Nanobody edits at a surface of methionine--tRNA ligase

The binder covers a patch of methionine--tRNA ligase made of short strand segments and their neighboring loops, where exposed backbone, leucine and proline lie among charged and polar side chains. The binder is a 112-residue nanobody. All structures and binding outcomes here come from computation, with nothing measured.

Target sequence: MEYVDFQTFSKIDLRVGKIIEAEDVPNSRKLIKVIVDLGPLGKRQILSGIKKWYRPEELVGKTVVVVANLKPKKMANLESQGMILMAEEKEGEKPVFIAPIEPVAPGSKIY

Starting nanobody: EVQLVESGGGLVQAGGSLRLSCVASGITLSDHWNAWYRQPPGNERDWVATILGDWTNYADSVKGRFTVSRDNAKNTLYLQMNSLEPEDTATYYCWDDKANIWGQGTLVTVSS

In silico complex, binder last:
Amino acid sequence: MEYVDFQTFSKIDLRVGKIIEAEDVPNSRKLIKVIVDLGPLGKRQILSGIKKWYRPEELVGKTVVVVANLKPKKMANLESQGMILMAEEKEGEKPVFIAPIEPVAPGSKIY
Amino acid sequence: EVQLVESGGGLVQAGGSLRLSCVASGITLSDHWNAWYRQPPGNERDWVATILGDWTNYADSVKGRFTVSRDNAKNTLYLQMNSLEPEDTATYYCWDDKANIWGQGTLVTVSS
């Protein structure tokens, strides 16, 4: 593992988002599809492998951290347009959402 | 001073097309997010489209009809609007992420 300089880190565009819709992905044991409001950047469809631990109805309204400039990826015949950051204490344990400690508007930059 | 100036709005019949322009001055549009929004009369601003480089994304209501693009040489953001419907009537605004600014808007009226 090598060190990362600030310029390399700065290429990653991290934003505050708010989940406004969520549903299970049909024929997937792992994926939930969410629509995330990124404020002025617009809305994003994101697929997250959290189905084992979360139900869609509990996700709506959550504040999250999104990698906004991740290249889109096809997953289960849907397009994922970013990534929601998660924390876990041990591999395979419940992933936990990351959010600002105090409220900030969707689309706010994280640095 | 940084400015965004929209133009190209006007009156058009349903089924018609318009191309909106957003010219930036005091800032270069390349390598950061830009968006189009619209505000129908008496309503909130609604997201229309977002662009970064070659990546574009659209609200469901405009997918397949509208195309966002950017000409870096002209420092201009575009919105090509095809198959216009009366529900597309709104003031259209462009937005720049780096400066976090909006333009003044350009009115589009689609008659039935």

Numbering runs sequentially along each chain, without an antibody numbering scheme, and every edit is on the binder.

At the start, the binder's CDR1 loop puts Trp33 against the target. From its framework, Tyr37 hydrogen bonds to the backbone of target Gly39 and Pro40, and Trp47 rests on target Gly42 and Lys43. Its CDR2 contributes Thr50, Trp55 and Asn57, and its CDR3 adds Trp95 and Asp97. This design is the initial running best.

Round 1 changes tryptophan 33 to phenylalanine and aspartate 97 to lysine. Trp33 hydrogen bonds to target Asp13 and lies against Leu41, Arg44, Ala68 and Asn69. Asp97 forms a salt bridge with target Arg15 but sits near the like-charged Asp13. Relative to the running best, this variant is predicted to bind far worse, and it is dropped. No reliable pose emerges. Phenylalanine has no ring NH to donate, and lysine would face a positive arginine, so either could be responsible.

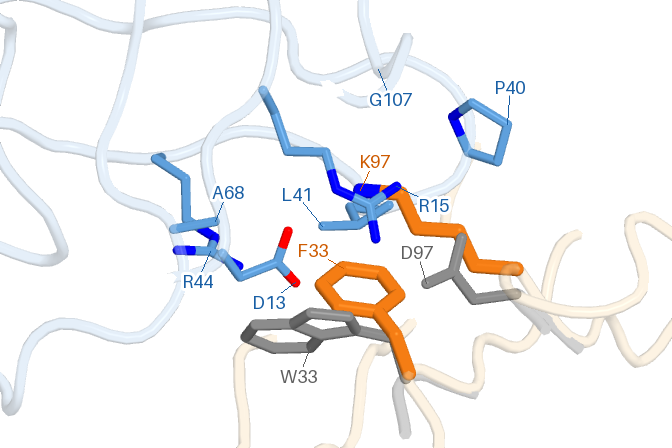
Tryptophan 33 to phenylalanine and aspartate 97 to lysine, overlaid on the earlier pose near target Asp13, Arg15 and Leu41, with old side chains gray, new ones orange and target residues blue. Throughout, dashed lines are the polar contacts of just the one model drawn; the text goes by what most predictions agree on, which may be fewer bonds.

Round 2 changes leucine 52 to lysine and tryptophan 55 to phenylalanine. Leu52 only grazes target Asn69, while Trp55 lies against target Arg44, Pro72 and Gln81. Modeling suggests that the binder gains affinity, and this becomes the running best. Lys52 makes a salt bridge with target Asp13, and Phe55 keeps the contacts of the larger ring. The new charge pair is the likeliest explanation, though the edits are not tested separately.

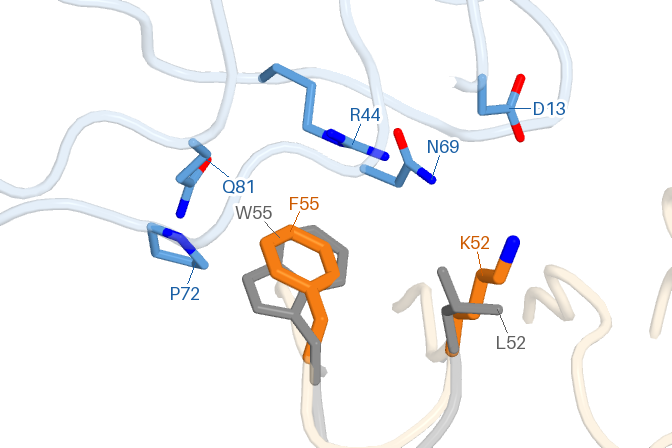
Leucine 52 to lysine and tryptophan 55 to phenylalanine, with target Asp13, Arg44, Asn69, Pro72 and Gln81.

Round 3 changes threonine 50 to phenylalanine and phenylalanine 55 to tyrosine. Thr50 touches target Leu41 and hydrogen bonds to its backbone, and Phe55 meets target Arg44, Pro72 and Gln81. There is reason to expect much weaker binding, so neither edit stays. The model cannot place the binder with confidence. A ring at 50 removes the hydroxyl and may crowd the target strand, while tyrosine's added hydroxyl may fit poorly at 55.

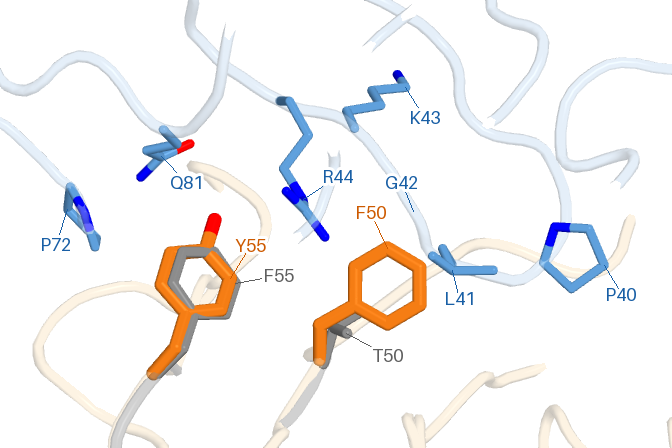
Threonine 50 to phenylalanine and phenylalanine 55 to tyrosine, overlaid on the earlier pose by target Leu41, Arg44 and Pro72.

Round 4 takes phenylalanine 55 to leucine and aspartate 97 to tyrosine, replacing the ring on target Arg44, Pro72 and Gln81 and the acid paired with target Arg15. According to the prediction, this variant binds far worse than the running best, which stands. It has no dependable pose, plausibly because tyrosine cannot supply the charge and leucine lacks a flat face.

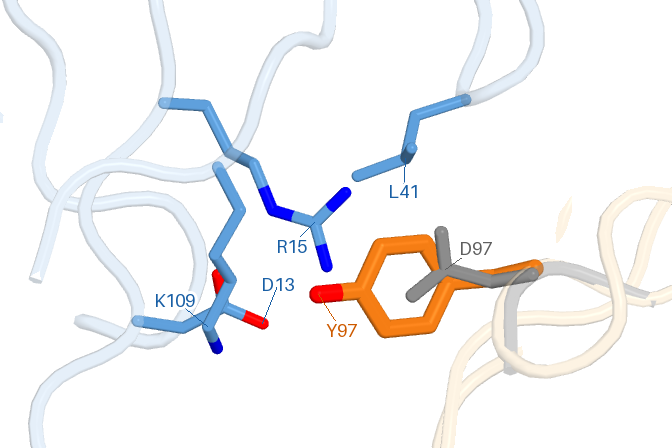
Aspartate 97 to tyrosine, overlaid on the earlier pose near target Asp13, Arg15 and Leu41.

Round 5 changes phenylalanine 55 to lysine and asparagine 57 to histidine. Phe55 has the same neighbors as before, and Asn57 hydrogen bonds to target Gln81 and the backbone of target Lys43. The predicted bottom line is much poorer binding, and the pair is discarded. The pose is uncertain. Lysine may be repelled by target Arg44, and histidine may not reproduce the amide's hydrogen bonds.

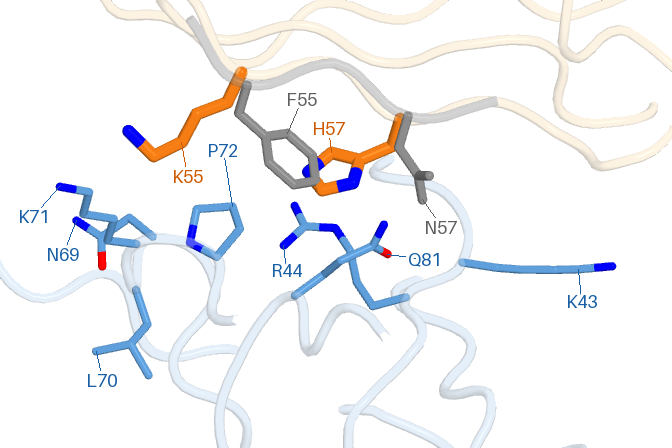
Phenylalanine 55 to lysine and asparagine 57 to histidine, with target Lys43, Arg44, Pro72 and Gln81.

Round 6 changes threonine 50 to isoleucine and aspartate 97 to glutamate, at the residues that hold the target's Leu41 backbone and Arg15. What these edits do to computed binding is weaken it greatly, so the running best is unchanged. Modest as they look, they leave no convincing pose. Isoleucine keeps threonine's branching without its hydroxyl, and glutamate keeps the charge with a longer reach, so the hydrogen bond, the spacing or both may matter.

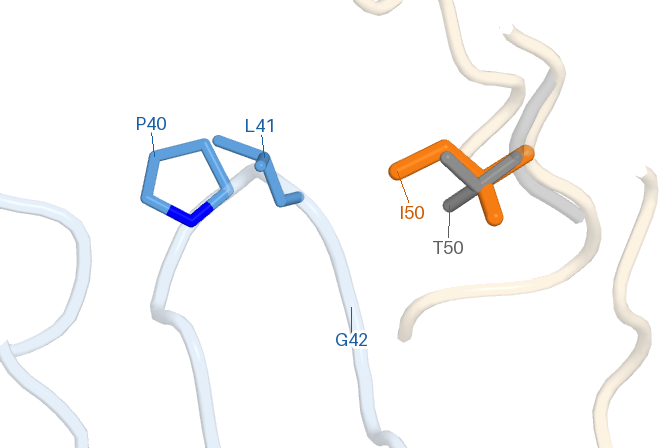
Threonine 50 to isoleucine, overlaid on the earlier pose beside target Pro40, Leu41 and Gly42.

Round 7 changes asparagine 34 to glutamine and tryptophan 95 to tyrosine. Asn34 has no consistent contact with the target, while Trp95 rests on target Pro40 and Leu41. Relative to the running best, the variant is predicted to bind better, and both edits carry forward. Gln34 also makes no lasting contact. Tyr95 keeps only Pro40, and binder Asp97 now touches Leu41. The smaller ring may let CDR3 settle differently, but the contacts do not clearly explain the gain.

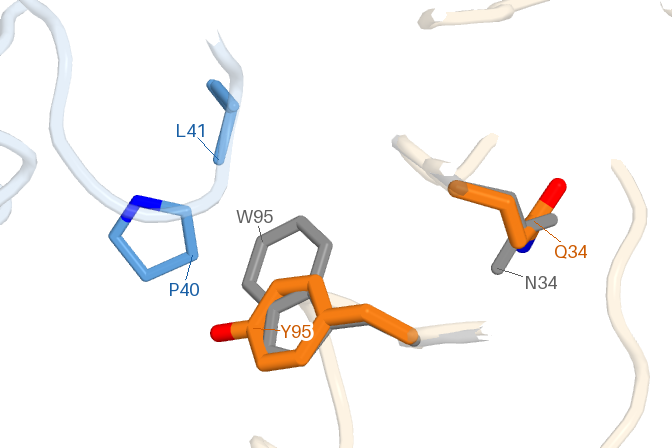
Asparagine 34 to glutamine and tryptophan 95 to tyrosine, with target Pro40 and Leu41.

Round 8 changes aspartate 31 to glycine and asparagine 57 to phenylalanine. Asp31 makes no regular target contact, and Asn57 still hydrogen bonds to target Gln81 and the Lys43 backbone. Modeling suggests a gain in affinity, making this the new running best. Gly31 stays out of contact, while Phe57 lies against target Arg44 and Gln81. Binder Trp33 and Phe55 both leave Arg44, and Phe55 picks up Asn69. An aromatic face can pair well with arginine and may outweigh the lost hydrogen bonds, though glycine could also help indirectly.

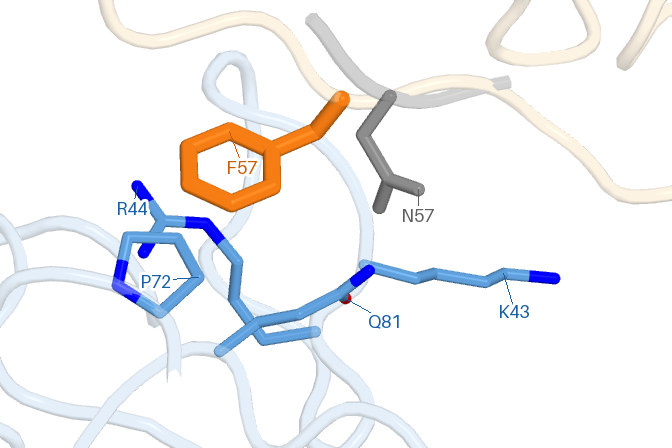
Asparagine 57 to phenylalanine, with target Lys43, Arg44, Pro72 and Gln81.

Round 9 changes lysine 52 to arginine and aspartate 97 to isoleucine. Lys52 pairs with target Asp13, and Asp97 pairs with target Arg15 while touching Leu41. There is reason to expect far weaker binding, and the edits are set aside. No trustworthy pose results. Arginine at least preserves its position's charge, so the missing acid is the stronger suspect.

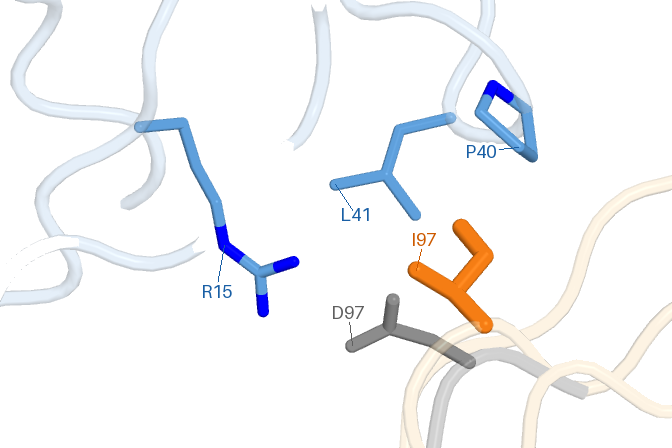
Aspartate 97 to isoleucine, overlaid on the earlier pose near target Arg15, Pro40 and Leu41.

Round 10 changes phenylalanine 57 to lysine and aspartate 97 to asparagine. Phe57 covers target Arg44 and Gln81, and Asp97 meets target Arg15 and Leu41. According to the prediction, the variant binds much worse than the running best and is not kept. Its placement is unresolved. Asparagine has aspartate's shape without its charge, and lysine would sit by an arginine, so both edits probably suit this basic surface poorly.

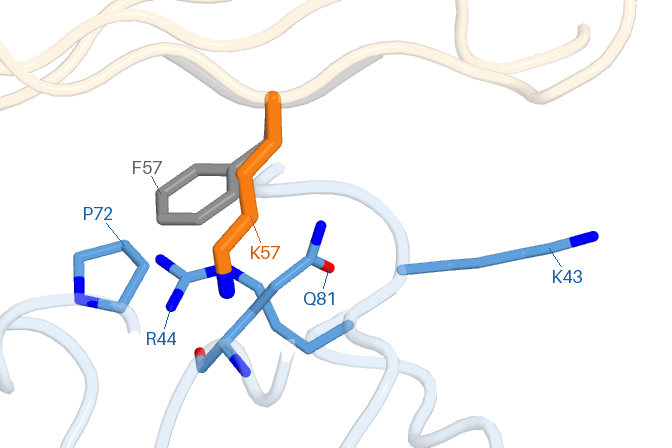
Phenylalanine 57 to lysine, overlaid on the earlier pose by target Lys43, Arg44 and Gln81.

Round 11 takes phenylalanine 55 to tryptophan and phenylalanine 57 to asparagine, their starting identities. Phe55 by now sits on target Asn69, Leu70 and Pro72, and Phe57 on target Arg44 and Gln81. The bottom line is poorer predicted binding, so both phenylalanines stay. Trp55 touches Arg44 and Pro72, Asn57 regains its hydrogen bonds, and binder Thr50 no longer packs against Leu41. Apparently those hydrogen bonds do not make up for the altered packing.

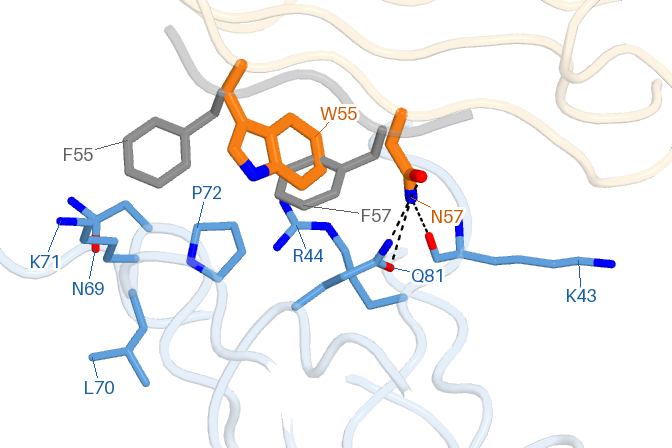
Phenylalanine 55 to tryptophan and phenylalanine 57 to asparagine, with target Lys43, Arg44, Asn69, Pro72 and Gln81.

Round 12 changes phenylalanine 55 to valine and aspartate 97 to valine. The old residues contact the target's Asn69, Leu70 and Pro72, and its Arg15 and Leu41, respectively. The expected effect is to weaken binding sharply, and the running best holds. The model finds no settled pose. Valine is probably too short to cover the loop from 55, and it cannot form a salt bridge from 97.

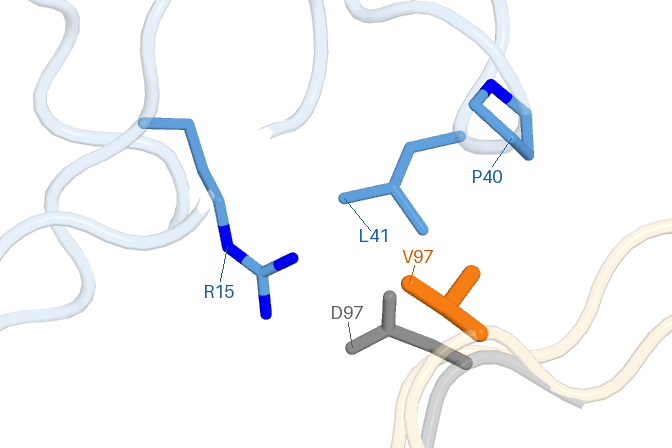
Aspartate 97 to valine, overlaid on the earlier pose near target Arg15, Pro40 and Leu41.

Round 13 changes phenylalanine 55 to leucine and phenylalanine 57 to glutamate, replacing the rings on the target's Pro72 loop and on its Arg44 and Gln81. Relative to the running best, this variant is expected to bind far worse, and it is dropped. There is no reliable pose. Glutamate could in principle pair with Arg44, but any such attraction seems too little to offset losing both rings.

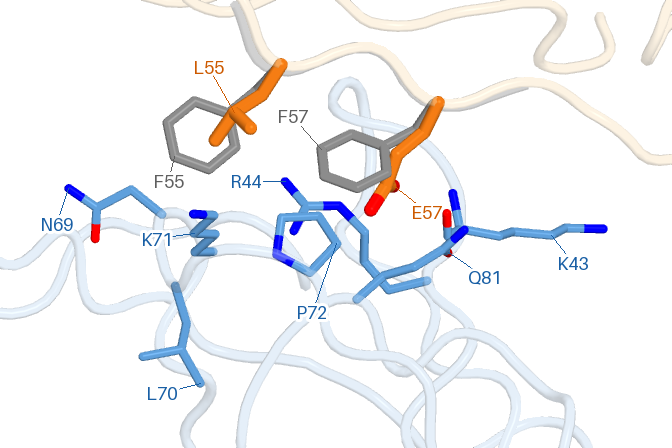
Phenylalanine 55 to leucine and phenylalanine 57 to glutamate, overlaid on the earlier pose by target Arg44, Asn69, Pro72 and Gln81.

Round 14 changes phenylalanine 57 to asparagine and tyrosine 95 to tryptophan. Phe57 lies on target Arg44 and Gln81, and Tyr95 on target Pro40. Modeling suggests that the binder loses affinity, so neither edit is kept. Asn57 recovers its hydrogen bonds, and Trp95 reaches Leu41 again. Binder Trp33 and Phe55 return to Arg44, while Phe55 loses Asn69 and Asp97 loses Leu41. Asn57 is shared with round 11, which points toward the ring at 57 being useful without proving it.

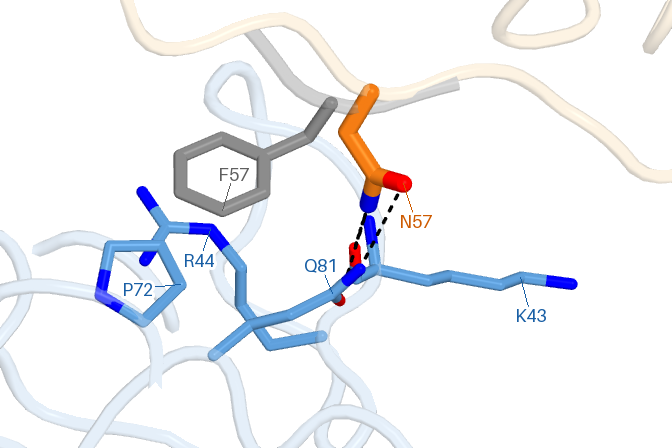
Phenylalanine 57 to asparagine, with target Lys43, Arg44, Pro72 and Gln81.

Round 15 changes phenylalanine 55 to isoleucine and aspartate 97 to tryptophan, replacing the ring on target Asn69, Leu70 and Pro72 and the acid by target Arg15 and Leu41. There is reason to expect much weaker binding, and the running best remains. The pose is again doubtful. Tryptophan trades the charge for considerable bulk, and branched isoleucine may cover the loop poorly.

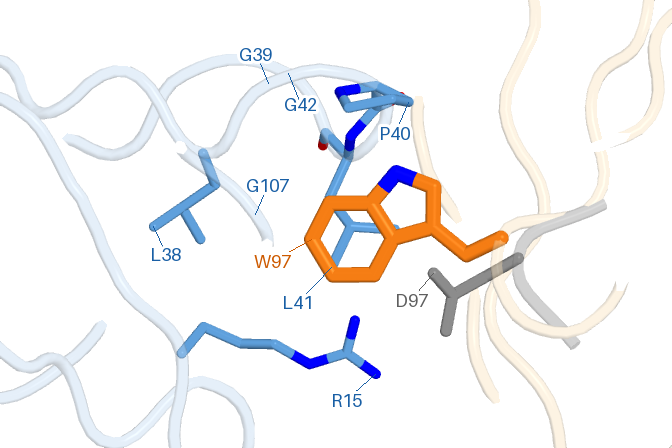
Aspartate 97 to tryptophan, overlaid on the earlier pose near target Arg15, Pro40 and Leu41.

Round 16 changes phenylalanine 55 to arginine and phenylalanine 57 to serine. These rings cover target Asn69, Leu70 and Pro72, and target Arg44 and Gln81, respectively. According to the prediction, the variant binds far worse than the running best and is discarded. It cannot be placed confidently. Serine likely leaves Arg44 uncovered, while arginine adds positive charge to an already basic area.

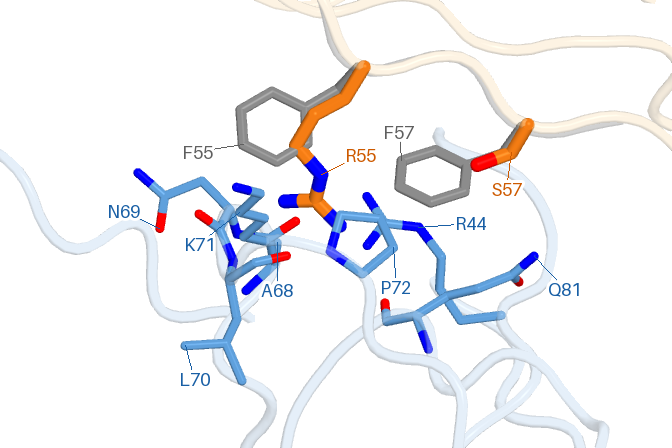
Phenylalanine 55 to arginine and phenylalanine 57 to serine, overlaid on the earlier pose by target Arg44, Asn69, Pro72 and Gln81.

Round 17 changes phenylalanine 55 to tyrosine and tyrosine 95 to serine. Phe55 touches target Asn69, Leu70 and Pro72, and Tyr95 touches target Pro40. The computed bottom line is much poorer binding, so the edits are not adopted. No credible pose appears. Serine removes the ring against Pro40, and the hydroxyl at 55 may contribute, as suspected in round 3.

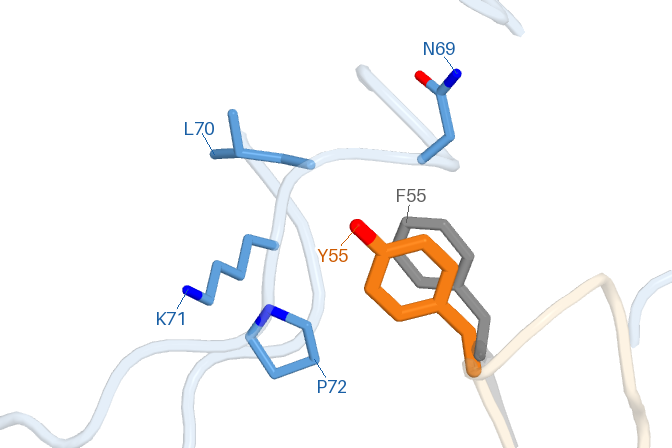
Phenylalanine 55 to tyrosine, with target Asn69, Leu70, Lys71 and Pro72.

The overall best is the round 8 design, carrying Gly31, Gln34, Lys52, Phe55, Phe57 and Tyr95. It is predicted to bind far better than the starting nanobody, with a confidently modeled interface.

Its sequence: EVQLVESGGGLVQAGGSLRLSCVASGITLSGHWQAWYRQPPGNERDWVATIKGDFTFYADSVKGRFTVSRDNAKNTLYLQMNSLEPEDTATYYCYDDKANIWGQGTLVTVSS

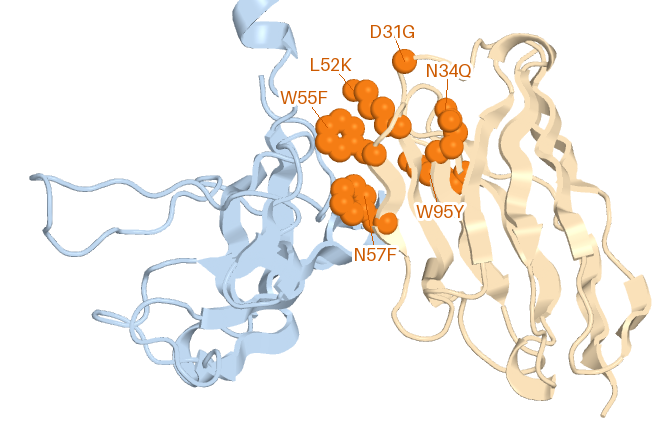
The whole final complex, with the target pale blue, the binder pale orange and the side chains that differ from the start as orange spheres.

Because every round pairs edits, preferences at single positions are inferences. On the charged side of this patch, the predictions favor lysine at binder position 52 facing target Asp13 and aspartate at 97 facing target Arg15. Every variant replacing Asp97 loses its pose, even the one with glutamate. Around target Pro40 and Leu41, they favor tyrosine at 95 and the small hydroxyl side chain of threonine at 50, along with Trp33, which also hydrogen bonds to Asp13. The binder's Tyr37 and Trp47 support the interface but are never varied, and its Gly31 and Gln34 have no demonstrated role.

At the other side, the predictions favor phenylalanine at both 55 and 57, against the target's Pro72 loop and its Arg44 and Gln81. Tryptophan at 55 and asparagine at 57 keep a pose but appear in designs predicted to be weaker. On this evidence, avoid replacing Asp97, putting larger nonpolar groups at 50, or giving up the rings at 55, 57 and 95 for small, aliphatic or charged side chains, and be wary of tyrosine at 55.